A binder for this site on the DUF2096 family protein from Candidatus Bathyarchaeota archaeon faces a mixed chemical problem. Acidic and basic side chains crowd around patches of hydrocarbon on helices, strands and loops, and covering a charge is costly unless something replaces the water around it.

Target sequence: MGYLTAWKVLEQMIADLRKRGIAIPADIMNDLKSAKILINILKADPCHIETSQKVEGYLLNIESYLVSQGQKRFGANYVEEWLRRLDEASQRPHEEEVAEEEKIRFIPGLPREQKWIRVKPTAEFTLERIKALAKEANLLFNVQSDGYLLVYGEDERIKEFVKKMATKYGLKEEK

Starting binder, an 81-residue miniprotein: SVFALMSEDEIRLVRYAFFFATDPKNRINIEFFIPDPDSPDEKDALFFALDYERRTVIIRKKGRTFYYNFYMFRRMLLRAQ

Folding the sequences together gives this model.
């Protein structure tokens, strides 16, 4: 439950800021409450995209406010301690039993050392657009029975394909 | 974290894939498999799977499987820069 562990760290940071005399805006407190309600709904319905997106938005908004205030009022060292706690809560691995839903996949007919990528088309990112990107990268592709486009070929070209997808559709960061 | 098991090139690759797939304009499922150039062992390969509907990332590296939600994984990527 990664959302809940992050929520608890943010709640603790709010409590610490209040202890230090910082008033927390009602909107931030309302976001915290709303996030908790939605996190509980996700326990009962984990696949609800809109609810998950709202939780993510609330957590990011709360975090942004608290970091800005903590840095302004108490400096970078104070904020870095809380960010470390938040990062630890966010990075704890959950090692679970392997199941089919874990999506570790072997592609019949390809060598096991073959690099591949599978992409699910959407209305916004259509099969034809994905095929065009694969062609630009000089990669082979075929449509699989589950509707994914399988793309495969040389290692460097797979890396180029992923980079082209990211840069052509709005991602500007390089690292 | 899983990034301790990955090269910088591998981390950059999953960063590109994550931000592309989770961009509100794209909202796409993506999986990939990158063999380890120094090992024929399949468990040493990098496997990445992003499920947009479930808001989860699955990474397997060096025989270990890691599960993250989008918020957690975004934070990990920001810290790893």
């Amino acid at each position: 439950m990664g959302y809940l562990t992050a929520w608890k760290v943010l709640e603790q940071m709010i409590a610490d800021l209040r202890k230090r005399g910082i008033a927390i805006p009602a909107d931030i407190m309302n976001d915290l409450k709303s996030a908790k309600i939605l996190i509980n709904i996700l326990k009962a319905d984990p696949c609800h995209i809109e609810t998950s997106q709202k939780v993510e938005g609330y957590l990011l908004n709360i975090e942004s406010y608290l970091v800005s205030q903590g840095q302004k009022r108490f400096g970078a060292n104070y904020v870095e301690e809380w960010l470390r706690r938040l990062d630890e809560a966010s990075q704890r691995p959950h090692e679970e039993e392997v199941a089919e839903e874990e999506k570790i996949r072997f592609i019949p007919g390809l060598p096991r050392e073959q690099k591949w990528i599978r992409v699910k088309p959407t209305a916004e990112f259509t099969l034809e657009r994905i095929k065009a990107l694969a062609k630009e990268a000089n990669l082979l592709f075929n449509v699989q029975s589950d509707g994914y486009l399988l793309v495969y070929g040389e290692d460097e070209r797979i890396k180029e394909f992923v980079k082209k997808m990211a840069t052509k559709y709005g991602l500007k960061e390089e690292k | 974290s899983v990034f301790a098991l990955m090269s910088e090139d591998e981390i950059r690759l999953v960063r590109y894939a994550f931000f592309f797939a989770t961009d509100p304009k794209n909202r796409i499922n993506i999986e990939f498999f990158i063999p380890d150039p120094d090992s024929p062992d399949e468990k040493d390969a990098l496997f990445f799977a992003l499920d947009y509907e479930r808001r989860t990332v699955i990474i397997r590296k060096k025989g270990r499987t890691f599960y993250y939600n989008f918020y957690m994984f975004r934070r990990m990527l920001l810290r790893a820069q």

Every structure and binding outcome here was computed, not measured. Each trial changed the template, the best design up to that point. The first template had no reliably modelled position on the target.

## Trial 1: E53→F

With E53→F in a binder loop, predicted binding was reduced. Neither the acidic nor the aromatic version docked convincingly, so contacts could not explain the result. The change was dropped.

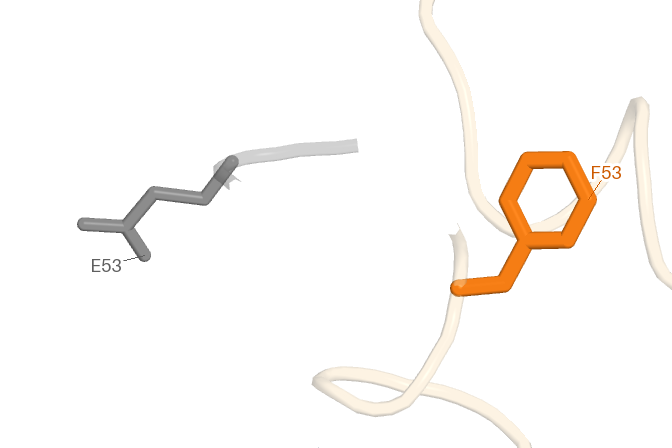
E53→F, with the old binder overlaid on the new pose and the old side chain gray, the new orange and target residues blue, though none lies close enough to appear here. Only one of the repeated predictions is pictured each time, with dashes for its possible hydrogen bonds; a bond that most other predictions lack is treated as absent in the text.

## Trial 2: K25→I and E31→D

K25→I and E31→D together left predicted binding essentially unchanged. Unlike the template, this variant had definable contacts. D31, in the binder's first strand, formed salt bridges with target R105 and R118, while loop residue I25 grazed target E124. Neither change was kept.

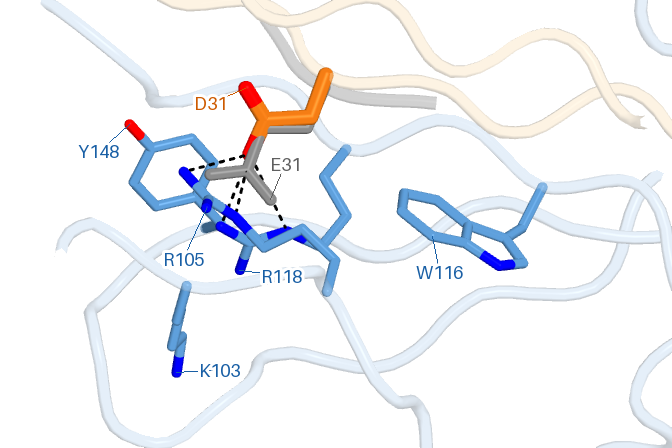
E31→D beside target R105, W116 and R118.

## Trial 3: F33→M

F33→M, in the first strand, made no real difference to computed binding. Placement was uncertain with either the ring or the flexible chain, and F33 stayed.

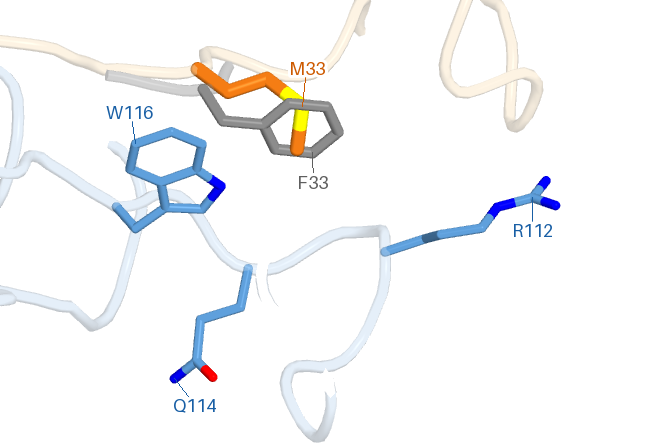
F33→M near target R112, Q114 and W116.

## Trial 4: P35→H

The loop change P35→H improved predicted binding. The previously unplaced binder now docked, with H35 against target K115 and a backbone hydrogen bond to target D155. Proline lacks a backbone NH, so replacing it may have allowed that bond. H35 entered the template.

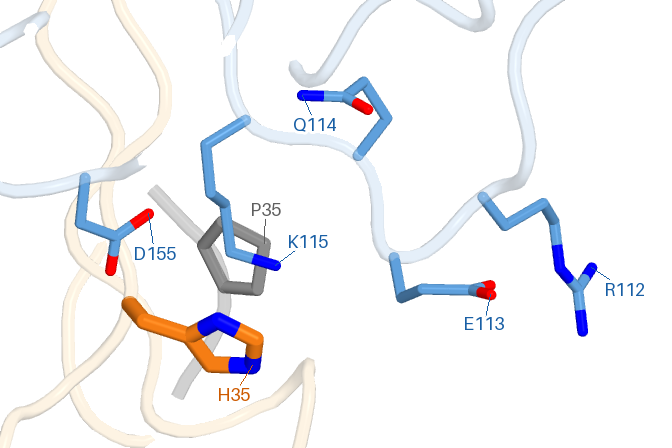
P35→H near target K115 and D155.

## Trial 5: T65→I

Computed binding went down with T65→I. In the binder's fourth strand, T65 had rested against target V98. Isoleucine might seem a natural partner for valine, yet the variant could not be placed reliably, for reasons the contacts did not reveal. T65 was retained.

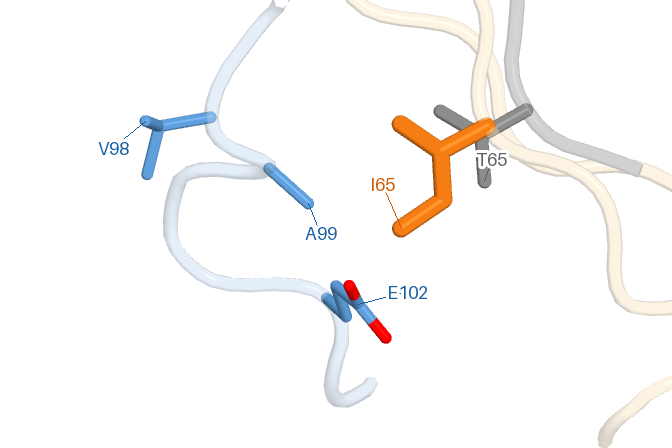
T65→I beside target V98, A99 and E102.

## Trial 6: K25→I and R79→L

Combining K25→I with R79→L gave a predicted loss, and docking became uncertain. K25 had only brushed target E124 and Y169, whereas R79, in the second helix, had formed salt bridges with target E80 and D87. Losing those was the likelier cause, though it was not tested alone. Both changes were discarded.

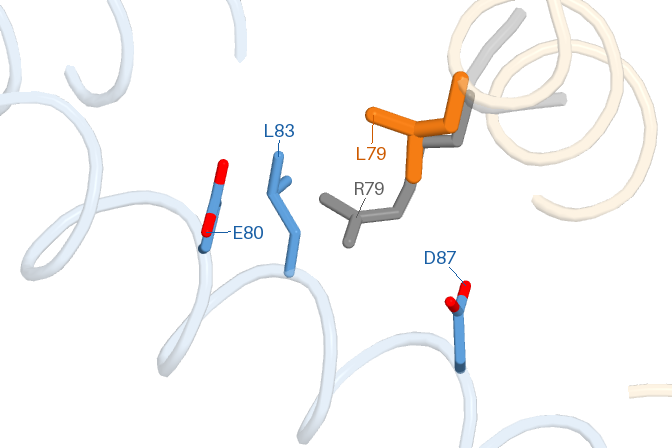
R79→L beside target E80, L83 and D87.

## Trial 7: I34→L and Y71→R

The design with I34→L and Y71→R was predicted to bind more tightly, and its pose shifted. In the first strand, I34 had touched target I158; L34 also reached D155 and K159. In the second helix, R71 kept tyrosine's contact with target L59 and L60, lost A6, and added a salt bridge to E56 and a hydrogen bond to S90. Arginine's hydrocarbon stem and charged tip plausibly suited leucines bordered by acids. Both changes were kept, with the credit unresolved.

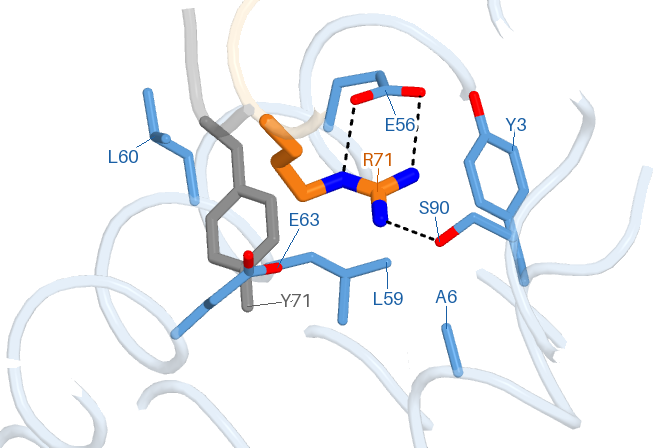
Y71→R among target E56, L59, L60, E63 and S90.

## Trial 8: F66→K and M72→L

F66→K with M72→L was predicted to impair binding. In the fourth strand, F66 had lain against target E95; K66 formed a salt bridge with it and touched E97. L72 grazed target E95, where M72 had lacked any steady contact, and binder R75 lost its packing against target D87. The new charge pair was not enough, and neither change survived.

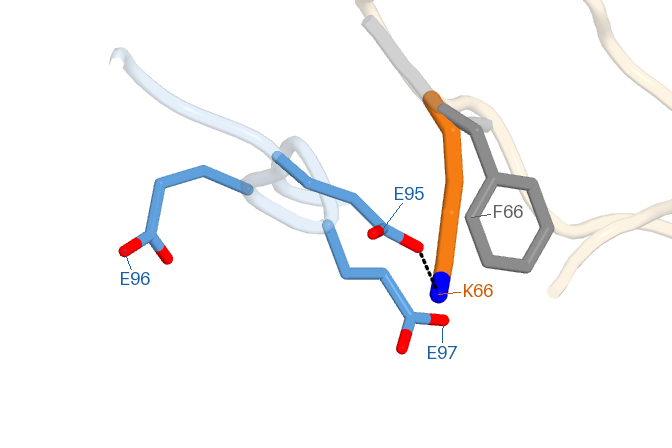
F66→K beside target E95, E96 and E97.

## Trial 9: F70→L

F70→L, in the second helix, brought a predicted gain and was adopted. Both side chains touched target L60, but binder R75 gained a hydrogen bond to target S90. The smaller residue may have let the helix settle differently.

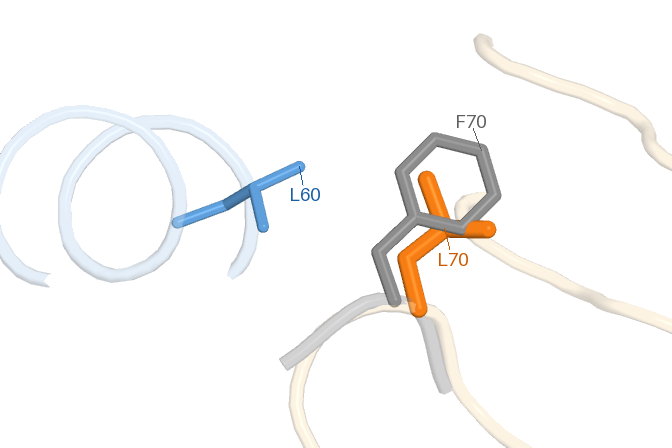
F70→L beside target L60.

## Trial 10: R54→Y and R71→L

Computed binding went down sharply with R54→Y and R71→L, and no dependable pose remained. Loop residue R54 had scarcely reached target Q53, but R71 had formed salt bridges with target E56 and E63. Leucine offers those acids no polar partner, which probably mattered, although R54→Y could have contributed. The template stood.

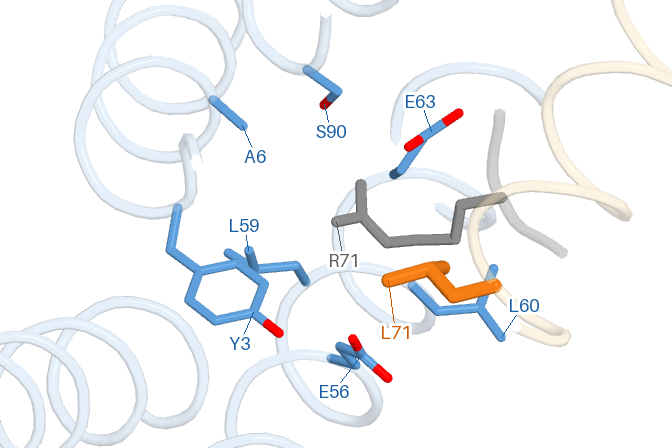
R71→L among target E56, L59, L60 and E63.

## Trial 11: R60→E

R60→E, in the third strand, reduced predicted binding. R60 had leaned on target I104. E60 instead paired with target R105, while binder E31 lost its salt bridge to that arginine and binder F33 lost contact with target I104. The new acid apparently displaced an existing partner, and it was not kept.

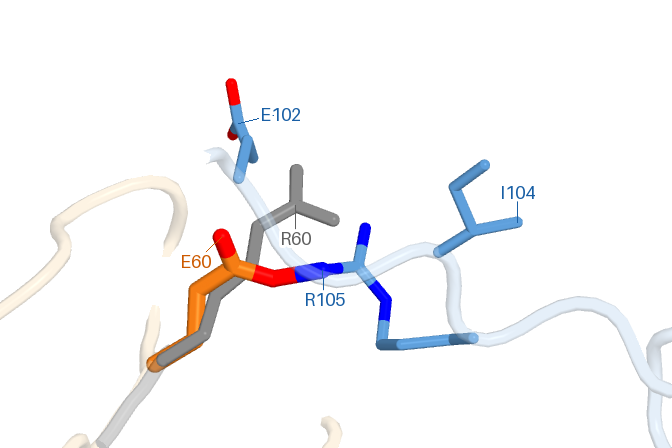
R60→E near target E102, I104 and R105.

## Trial 12: R55→Y and M72→Y

Predicted binding improved with R55→Y and M72→Y. In the third strand, R55 had touched target E56; Y55 spread across Q53, E56 and G57. In the second helix, Y72 kept methionine's contact with target H94 and added D87. Broad rings may have covered these surfaces better, though neither change was isolated. Both joined the template.

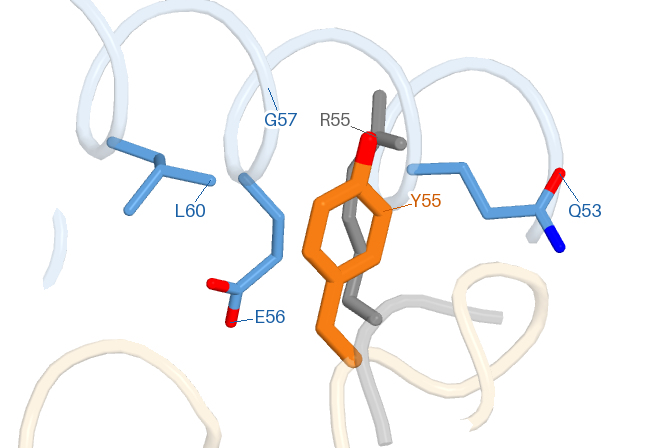
R55→Y beside target Q53, E56 and G57.

## Trial 13: L13→V, I28→T, Y67→R and Y68→V

Together, L13→V, I28→T, Y67→R and Y68→V were predicted to improve binding. V13, in the first helix, still touched target K159 and V162. Loop residue T28 gave up some of isoleucine's packing but hydrogen-bonded to the backbone of target K120.

In the fourth strand, R67 preserved the backbone pairing with target E96 and added a salt bridge to E101, while V68 kept contact with target E95. Elsewhere, binder D9 paired with target K159. Better polar matching may have helped, but no single change could be credited. All four were carried forward.

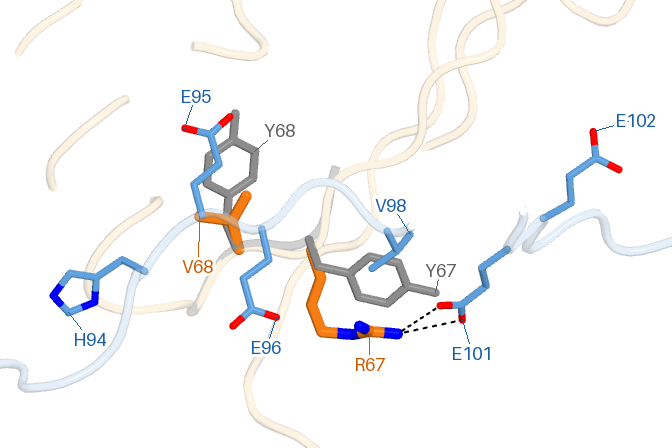
Y67→R and Y68→V along target E95, E96, V98 and E101.

## Trial 14: R71→Q

Predicted binding held about level with R71→Q. Glutamine lost the salt bridge to target E56, but stayed against L59 and L60 and hydrogen-bonded to E63 and the L59 backbone. This suggested that a polar tip could serve here without a charge. The template kept R71.

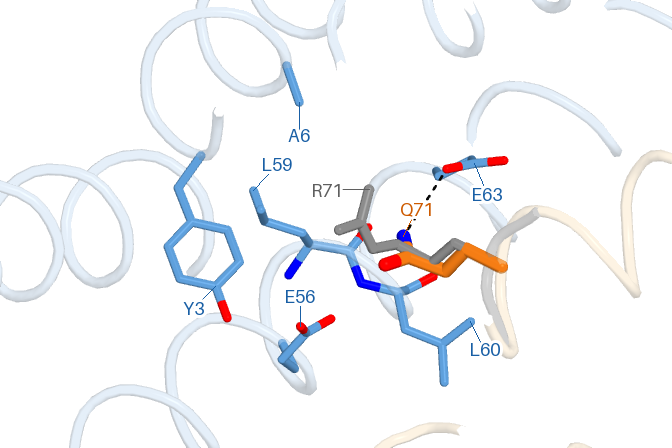
R71→Q among target E56, L59, L60 and E63.

## Trial 15: R64→Y

After R64→Y, in the fourth strand, computed binding was much the same. R64 had formed a salt bridge with target E97, which tyrosine only skimmed, so that pair seemed dispensable. The change was not adopted.

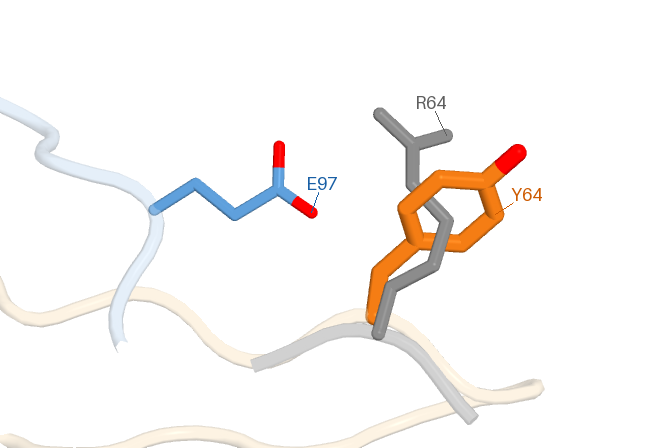
R64→Y beside target E97.

## What the target wants

The best design came from trial 13. It had a confidently modelled interface and was predicted to bind far more tightly than the start.

Final sequence: SVFALMSEDEIRVVRYAFFFATDPKNRTNIEFFLHDPDSPDEKDALFFALDYERYTVIIRKKGRTFRVNLRYFRRMLLRAQ

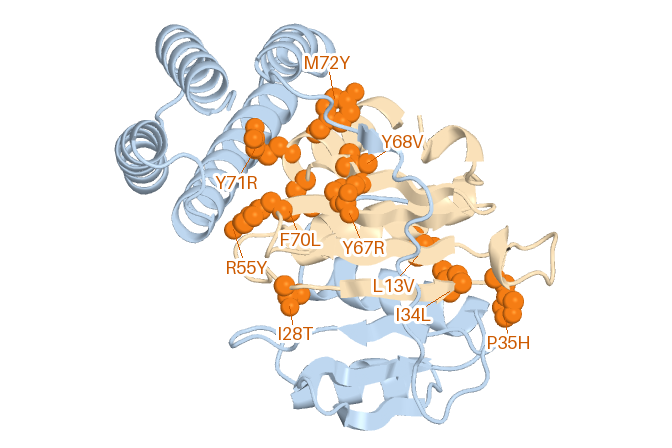
The final complex, with the target pale blue, the binder pale orange and side chains that differ from the start as orange spheres.

The predictions favored backbone pairing along two stretches of the target: binder N29, E31 and F33 with target K120, R118 and W116, and binder T65, R67 and N69 with target V98, E96 and H94. Beside the first stretch, binder V13, Y16, F20 and L34 laid hydrophobic surface against the target helix bearing I158, V162 and A166. At binder position 35, histidine, able to hydrogen-bond to target D155, was preferred to proline.

The best model matched charges locally, with binder E31 facing target R105 and R118, and binder R75 and R79 facing the acids among target E63, E80 and D87. Position 71 appeared to need a side chain that could lie on target L59 and L60 and offer a polar tip, as arginine and glutamine did. Tyrosines at binder 55 and 72 were favored as a pair, and leucine was preferred to phenylalanine at 70.

The predictions argued against phenylalanine at binder 53, isoleucine at 65 and an acid at 60 competing for target R105. Less certainly, since they came in paired changes, they disfavored lysine at 66 and leucine at 71 or 79. An added salt bridge did not ensure a predicted gain, so each is best judged alongside the contacts it displaces.